# Designing an antibody Fv against the SCAF4 RRM domain

The target was the RRM domain of human SR-related and CTD-associated factor 4 (SCAF4).

Target sequence: TTLWVGQLDKRTTQQDVASLLEEFGPIESINMIPPRGCAYIVMVHRQDAYRALQKLSRGNYKVNQKSIKIAWALN

Starting Fv, with heavy and light chains each numbered sequentially: VH: QVQLVQSGAEVKKPGASVKVSCKAFGYTSEFVPMHWVRQAPGQGLEWVGWIGGFSGKPNYAQKFQGRVTMTRDTSISTAYMELSRLRSDDTAVYYCARLTRDDGLYWIWGQGTMVTVSS VL: DIQMTQSPSSVSASVGDRVTIACRASESVDDRLNWYQQRPGKAPQLLIYAASNLKSGVPSRFSGSGSGTDFTLTINSLQPEDFATYYCQQEGSHRLTFGGGTKLEIK

Folding the sequences together gives this model.
């Protein structure tokens, strides 16, 4: 199950996105999509992805001082 | 097959610092975190912290906050743990560990590094 | 952090006995619970991962069960080489914690 993180500031790096999610568990991959201001993240454990989505979708979390959105990636 | 090889044993005086290295051999993802765990003689296992694979940012157990620094050099597949202001109760074997996917999703451990703190 | 309570802290048993070791987590870790064997003077060796999966090369007399908060390690037909200390370890919170250990002594 892949997470989508959007509304990323143009300066946002892979490391910034990783810092957001690594507290929930190990990351398998990050695919940054700078033109669209988003990233796709696969966690090693599916349950960590559920926990990250649950926590991060219910707060006003920011990366580089810009509020982000998080959701399940659309296939 | 991934293997973790740690630096050799260290003898230190109280107040000094120690830096232990952990080099990964074999195929590894630079994005998998490295954890550090220690075990004092006759005692159980104690988690020290980890350093993030993608971010490079460390996360330390509260007990070690302010005394431990974890770093890595991805160009040589090596992680480091430095513990400062050593005291006698820091005497322990220090292990590095990480997840692997070689033939299952499980933890592999380095051989351990004995750190002895004595006058 | 998730507290791991391991019991008993020691057990004496005879060769051939069945031994059960319990591990309880202070909150759910789903199935992310590992079991290690540690012989004196040696590094811990992984026995079981994800609660019930035997690592390659581990004898089939070892088995693990449980999910959520309550887990067990069972050794059927205890052998002399099973004299060791056993630890559970959780990874459900990403901040790893270990049980206090169970020392298995052979009568």
């Amino acid at each position: 199950t892949t997470l989508w993180v959007g509304q990323l500031d143009k300066r946002t790096t892979q490391q910034d996105v990783a810092s957001l999610l690594e507290e929930f568990g190990p990351i398998e991959s990050i695919n940054m999509i700078p033109p669209r201001g988003c990233a796709y993240i696969v966690m090693v454990h599916r349950q960590d992805a559920y926990r990250a989505l649950q926590k991060l979708s219910r707060g006003n979390y920011k990366v580089n001082q810009k509020s982000i959105k998080i959701a399940w990636a659309l296939n | 097959q991934v293997q973790l090889v740690q630096s050799g044993a260290e003898v230190k005086k109280p107040g000094a610092s120690v830096k232990v290295s952990c080099k990964a051999f074999g195929y590894t993802s630079e994005f998998v975190p490295m954890h550090w765990v220690r075990q004092a003689p006759g005692q159980g296992l104690e988690w020290v912290g980890w350093i993030g694979g993608f971010s490079g940012k460390p996360n330390y157990a509260q007990k070690f906050q302010g005394r431990v620094t974890m770093t890595r050099d991805t160009s040589i597949s090596t992680a480091y743990m430095e513990l400062s202001r050593l005291r006698s109760d820091d005497t322990a074997v220090y292990y590095c560990a990480r997840l692997t996917r070689d033939d299952g999703l499980y933890w592999i451990w380095g051989q351990g590094t004995m750190v002895t703190v004595s006058s | 952090d998730i507290q791991m309570t391991q019991s008993p802290s020691s057990v004496s048993a005879s060769v051939g006995d069945r031994v059960t070791i319990a591990c309880r987590a202070s909150e759910s870790v789903d199935d992310r619970l590992n079991w290690y064997q540690q012989r004196p003077g040696k590094a811990p060796q992984l026995l079981i991962y994800a609660a019930s999966n035997l690592k390659s090369g581990v004898p089939s007399r070892f088995s693990g069960s449980g999910s959520g908060t309550d887990f067990t390690l069972t050794i059927n037909s205890l052998q002399p080489e099973d004299f060791a200390t056993y630890y559970c370890q959780q990874e459900g919170s990403h901040r790893l914690t270990f049980g206090g250990g169970t020392k298995l002594e052979i009568k």

All structures and binding outcomes here were predicted by computation, not measured.

## Heavy CDR-H1, CDR-H2 and their light-chain partners

The first variant carried heavy p.Phe31Asn in CDR-H1, where the phenylalanine only grazed target Gln14, Glu22 and Ile27. Computed binding went up, and this became the current lead. The asparagine still brushed Glu22 and Ile27. A small polar group may have suited a spot where a ring found little to cover.

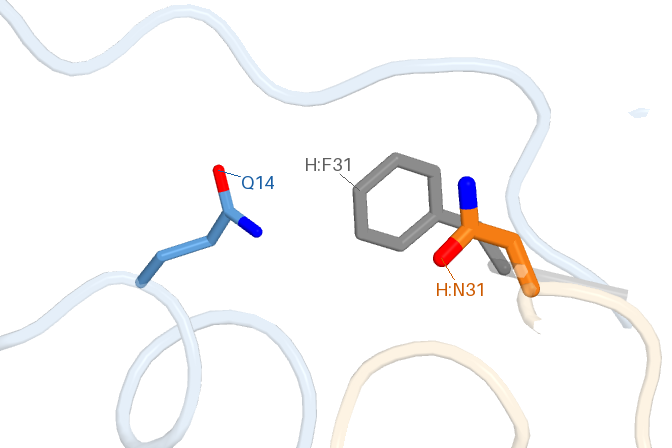
Heavy p.Phe31Asn near target Gln14, with the old side chain gray, the new one orange and the target blue. Dashes in these pictures mark polar contacts in a single prediction; the text goes by what most predictions agree on, which may be fewer bonds.

Next came heavy p.Trp50Tyr, p.Gly53Asn and p.Phe54Tyr with light p.Arg32Trp. In CDR-H2, Trp50 lay against target Glu22 and Glu23, Gly53 and Phe54 made backbone hydrogen bonds to Glu22, and the Phe54 ring covered target Gln14 and Ile27 through Ile30. Light Arg32 touched target His45 and Gln47 and formed a salt bridge with Asp48. Computed binding fell sharply. No reliable pose emerged, and no single change could be blamed.

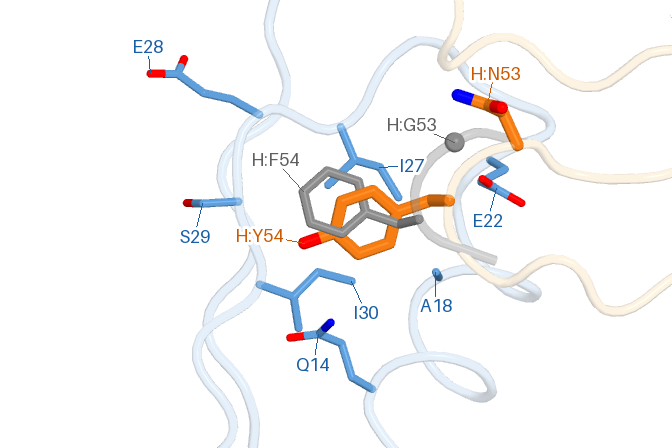
Heavy p.Phe54Tyr and p.Gly53Asn with target Gln14, Ala18, Glu22 and Ile27 through Ile30.

Heavy p.Trp50Asn alone replaced the ring resting on target Glu22 and Glu23. It was predicted to be harmful. The asparagine made no lasting contact, although light His94 shifted from target Gly25 to Glu23 and light Asp30 reached target Gln47. Asparagine was probably too short to cover the helix as tryptophan had.

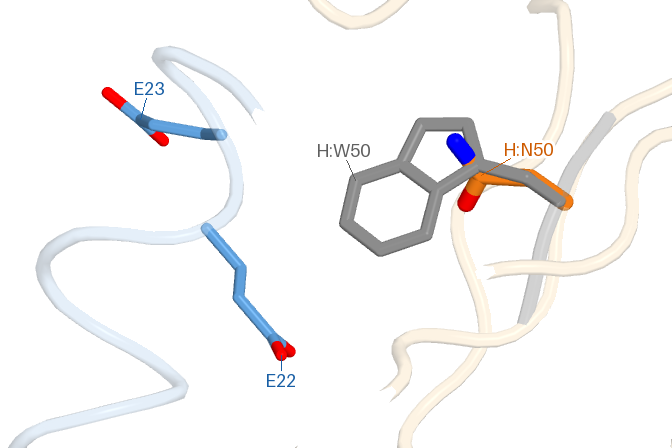
Heavy p.Trp50Asn beside target Glu22 and Glu23.

Another variant joined heavy p.Pro33Ala and p.Gly52His to light p.Gly92Tyr and p.His94Tyr. Both heavy residues skimmed target Glu22, and Pro33 also brushed target Pro26. Light Gly92 made a backbone hydrogen bond to target Arg51, while His94 leaned on target Gly25. The set was predicted to be very harmful, and the complex could not be placed with confidence. Three larger side chains may have crowded the interface.

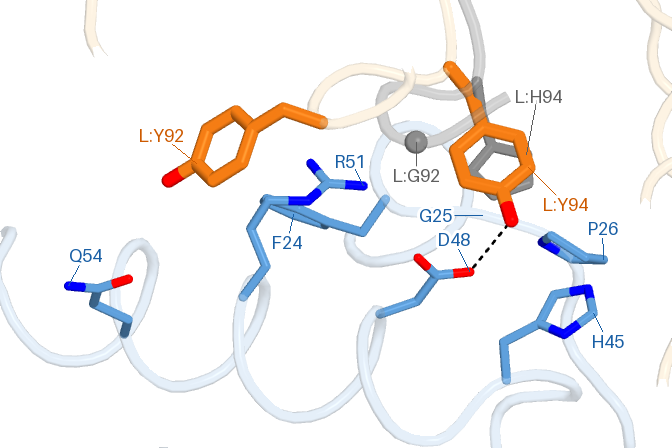
Light p.His94Tyr and p.Gly92Tyr with target Phe24 through Pro26, Asp48 and Arg51.

## CDR-H3 and the light-chain loops

Heavy p.Glu30Leu and p.Leu105Val were combined with light p.Gly92Ala and p.Ser93Asp. Heavy Glu30 had no stable target contact, and Leu105 in CDR-H3 sat against target Val44 and His45. Light Gly92 bonded through its backbone to target Arg51, which Ser93 grazed. Computed binding rose, and all four changes entered the current lead.

Heavy Val105 kept only Val44, light Ala92 skimmed target Asp48 and Arg51, and the other two new residues had no steady partner. Elsewhere, heavy Leu99 met target Pro26, and light His94 gained a hydrogen bond to the target Glu22 backbone. A small shift in fit may explain the gain, but no one change could be credited.

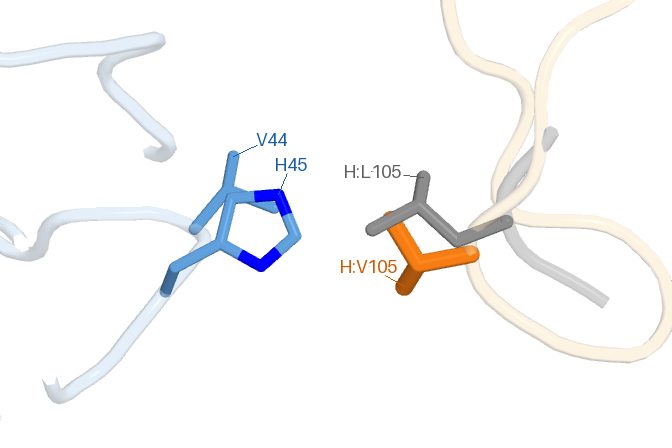
Heavy p.Leu105Val beside target Val44 and His45.

Light p.Arg32Thr replaced the CDR-L1 arginine that touched target His45 and paired with Asp48, close to the like charge of target Arg51. Computed binding dropped steeply, leaving no dependable pose. The salt bridge and long reach probably outweighed any repulsion.

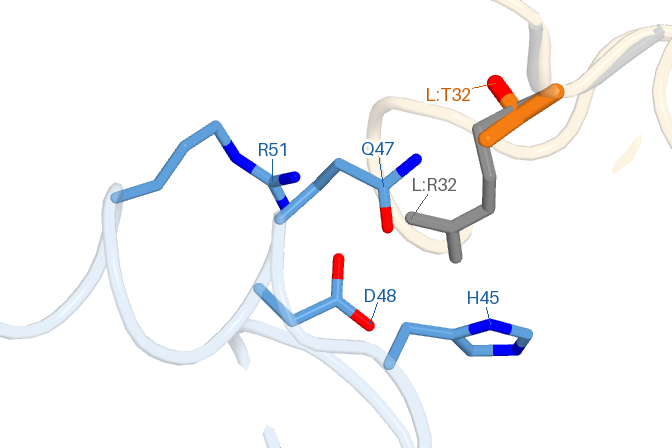
Light p.Arg32Thr, overlaid on the current lead's pose, with target His45, Gln47, Asp48 and Arg51.

## Around target Glu22 and Asp48

Heavy p.Ser55Gln lengthened a CDR-H2 residue that nestled against target Ala18 and hydrogen-bonded to Glu22 through both backbone and side chain. The prediction was strongly harmful, with no trustworthy placement. Glutamine can also donate hydrogen bonds, but likely reached too far for a spot so close to the helix.

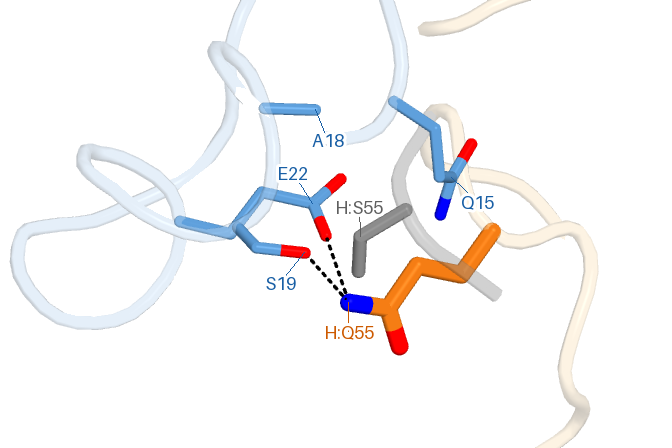
Heavy p.Ser55Gln with target Gln15, Ala18, Ser19 and Glu22.

Light p.Arg32Leu put a hydrophobic side chain where arginine met target His45 and Asp48. Computed binding again went far down, and the pose was uncertain. Neither threonine nor leucine can form a salt bridge, which suggested that the charge pairing mattered.

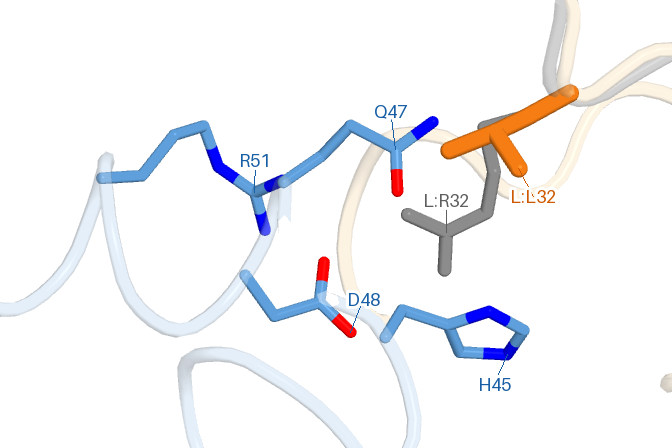
Light p.Arg32Leu, overlaid on the current lead's pose, with target His45, Gln47, Asp48 and Arg51.

Heavy p.Gly52Pro altered a CDR-H2 glycine in only faint contact with target Glu22. It was predicted to be very harmful. Proline pressed against Glu22, while light His94 lost its hydrogen bond to that residue's backbone. The rigid ring may have strained the loop or nudged the target away from other partners.

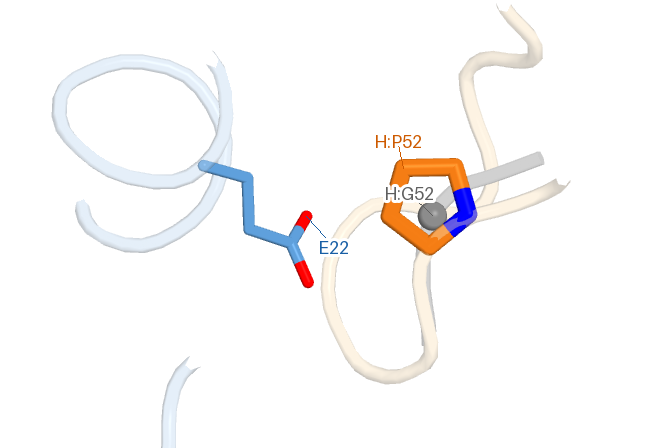
Heavy p.Gly52Pro beside target Glu22.

Heavy p.Gly52Asn gave the same position, at the edge of target Glu22, a flexible polar side chain. Computed binding fell a long way, and no clear pose was found. Taken with proline, this hinted that the loop needed glycine's small size or backbone freedom.

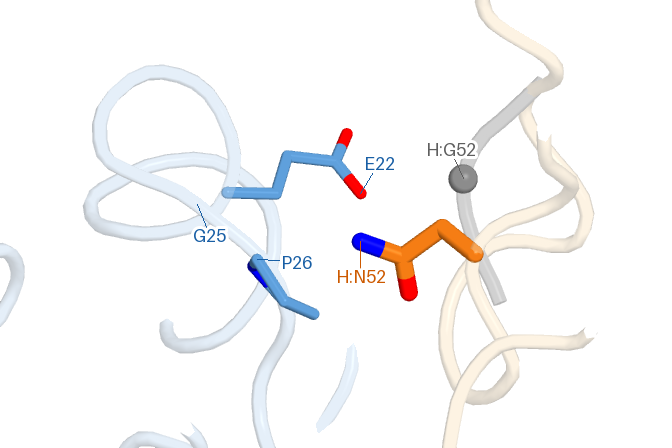
Heavy p.Gly52Asn with target Glu22, Gly25 and Pro26.

## Around target Glu28 and Val44

Heavy p.Pro58Ala and p.Arg101Ser came with light p.Ala92Phe and p.His94Arg. Heavy Pro58 had no regular target partner, while Arg101 formed a salt bridge with target Glu28. Light Ala92 brushed target Asp48 and Arg51, and His94 engaged target Glu22, Glu23 and Gly25. Together the changes sent computed binding sharply down. Without a reliable structure, their effects could not be separated.

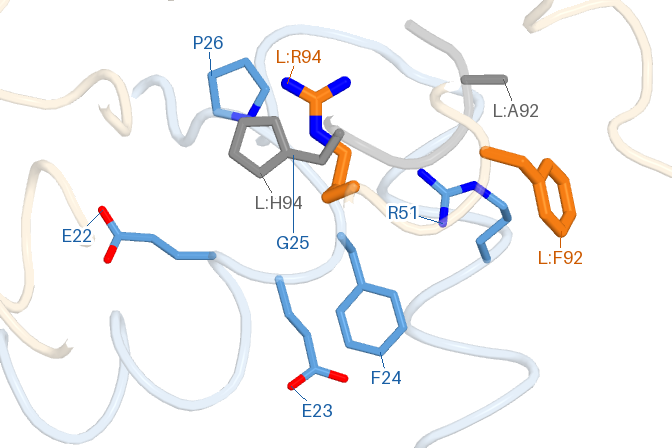
Light p.His94Arg and p.Ala92Phe with target Glu22 through Pro26 and Arg51.

The next variant held heavy p.Phe54Met and p.Arg101Lys plus light p.Arg32Phe and p.Ala92Trp. Heavy Phe54 covered target Gln14, Ala18 and Ile27 through Ile30. The arginines paired with target Glu28 and Asp48, respectively, and light Ala92 grazed target Asp48 and Arg51. This set was predicted to be severely harmful and gave no convincing pose. Losing light Arg32 might have sufficed, given the single changes there.

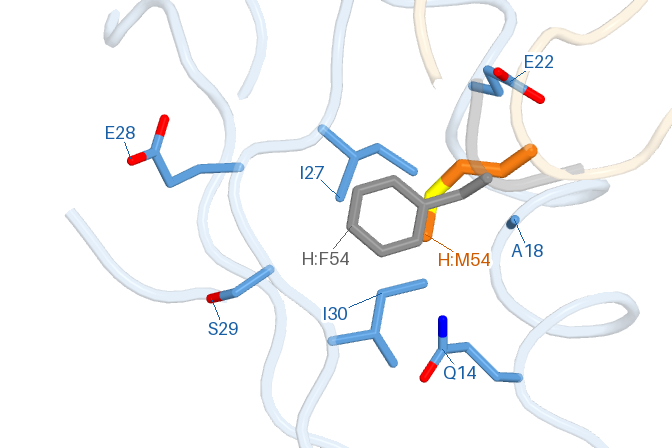
Heavy p.Phe54Met with target Gln14, Ala18, Glu22 and Ile27 through Ile30.

Heavy p.Arg101Leu removed the CDR-H3 charge that paired with target Glu28. It was predicted to be harmless, though no better, so the current lead stayed. Leucine settled against target Val44 instead, and that hydrophobic contact may have offset the lost salt bridge.

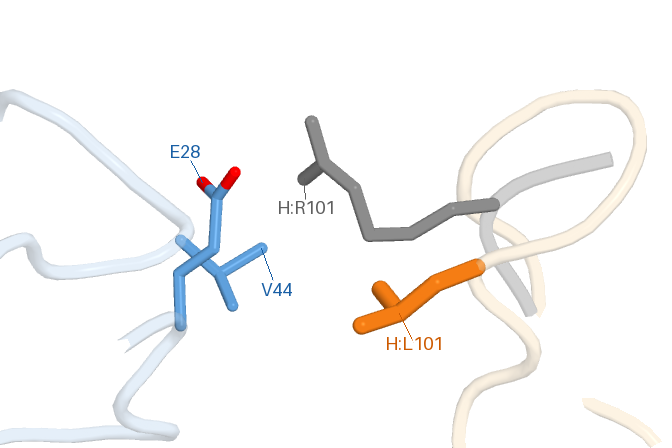
Heavy p.Arg101Leu with target Glu28 and Val44.

Heavy p.Phe54Pro and p.Ser55Tyr were tried with light p.Asp31Asn and p.Asp93Ser. Both heavy residues held target Glu22 and touched Ala18, with Phe54 also covering target Gln14 and Ile27 through Ile30. Light Asp31 hydrogen-bonded to target Gln47, and Asp93 had no lasting contact. Computed binding plunged, and the pose was unresolved. Proline lacks a backbone NH and tyrosine is much larger than serine, so the hold on Glu22 plausibly suffered, though neither change was isolated.

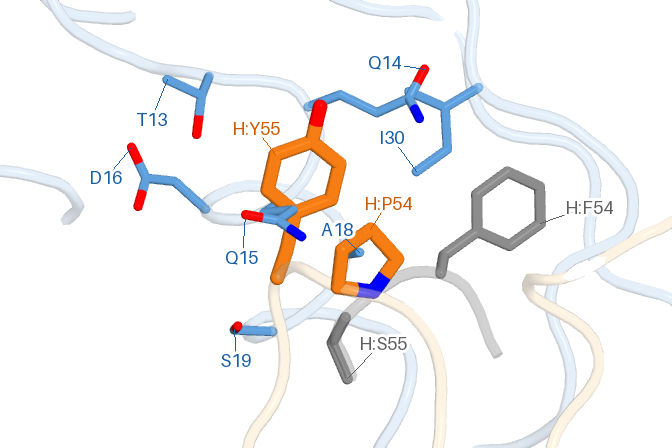
Heavy p.Phe54Pro and p.Ser55Tyr, overlaid on the current lead's pose, with target Gln14, Gln15, Ala18, Ser19 and Ile30.

Heavy p.Val105Leu returned the starting residue to a position touching target Val44. Computed binding went up greatly, making this the current lead. Leucine also rested on Val44. Heavy Val32 took over from Leu99 against target Pro26, and heavy Phe54 lost contact with target Gln14 and Ser29. The longer side chain may have filled the space better, but the contacts did not explain so large a gain. The earlier four-change variant had probably improved despite its valine.

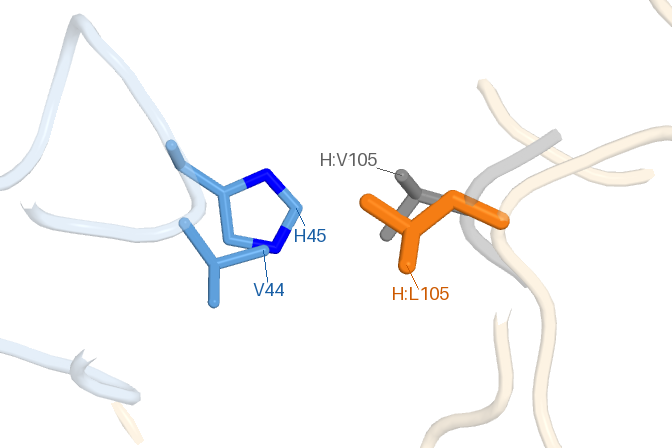
Heavy p.Val105Leu beside target Val44 and His45.

Heavy p.Arg101His again replaced the salt-bridge partner of target Glu28. The change was predicted to be very harmful. Histidine made a hydrogen bond to Glu28 instead, and heavy Val32 lost target Pro26. Perhaps histidine offered neither arginine's full charge nor leucine's hydrophobic fit, although leucine had been tested in an earlier lead.

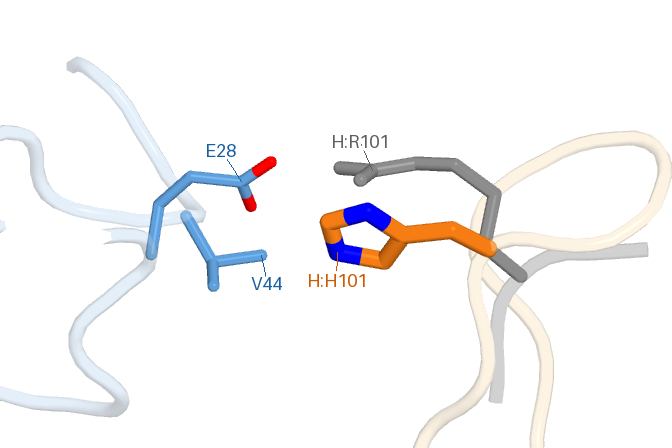
Heavy p.Arg101His with target Glu28 and Val44.

## Light CDR-L1 and target Arg51

Light p.Asp30Asn neutralized a residue that formed a salt bridge with target Arg51. Computed binding was essentially unchanged, and the change was not kept. The asparagine and light Arg32 both came to lie against target Gln47, possibly making up for the lost charge pair.

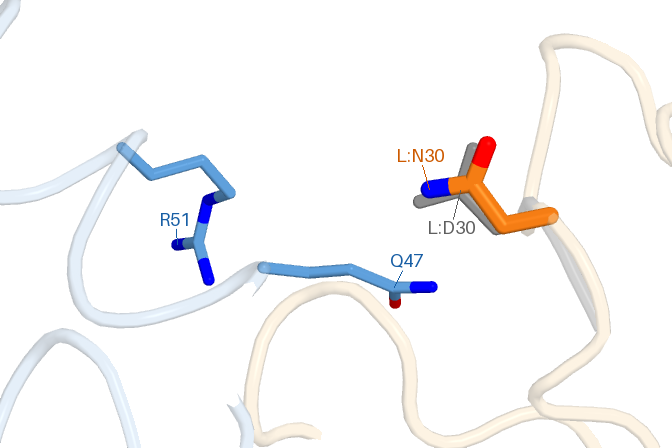
Light p.Asp30Asn with target Gln47 and Arg51.

## The whole interface

The best design overall was the lead produced by heavy p.Val105Leu. It differed from the start by heavy p.Glu30Leu and p.Phe31Asn and light p.Gly92Ala and p.Ser93Asp. Its computed binding was far above the start's, and its interface was modelled with confidence.

Final Fv: VH: QVQLVQSGAEVKKPGASVKVSCKAFGYTSLNVPMHWVRQAPGQGLEWVGWIGGFSGKPNYAQKFQGRVTMTRDTSISTAYMELSRLRSDDTAVYYCARLTRDDGLYWIWGQGTMVTVSS VL: DIQMTQSPSSVSASVGDRVTIACRASESVDDRLNWYQQRPGKAPQLLIYAASNLKSGVPSRFSGSGSGTDFTLTINSLQPEDFATYYCQQEADHRLTFGGGTKLEIK

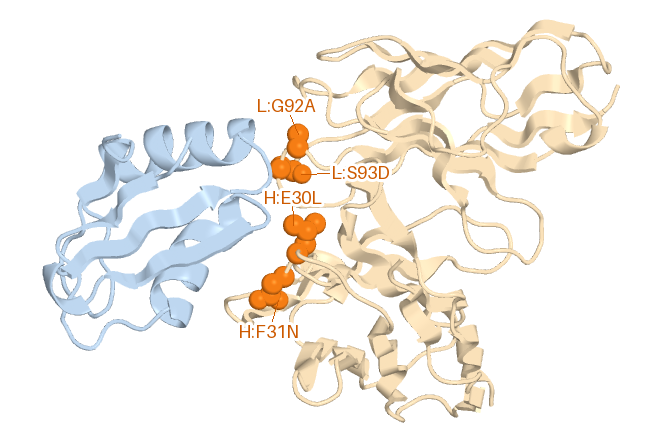
The final complex, with the target pale blue, the binder pale orange and side chains that differ from the start as orange spheres.

The predictions favored a close hold on target Glu22, with backbone hydrogen bonds from heavy Gly53, Phe54 and Ser55, a small hydroxyl side chain at heavy 55 and glycine at heavy 52. Rings surrounded this hold: heavy Trp50 on target Glu22 and Glu23, heavy Phe54 on target Ile27, Glu28 and Ile30, and light His94 on target Phe24 and Gly25. Of these rings, only Trp50 was changed alone.

Elsewhere, they favored arginine at light 32 opposite target Asp48, leucine over valine at heavy 105 against target Val44, and asparagine over phenylalanine at heavy 31. The other salt bridges were more negotiable, since light 30 accepted asparagine and heavy 101 accepted leucine, though not histidine. The predictions argued against enlarging heavy 52 or 55, shrinking heavy Trp50 or removing the charge of light Arg32. Large aromatics at light 92 also deserved caution, although they appeared only alongside other changes.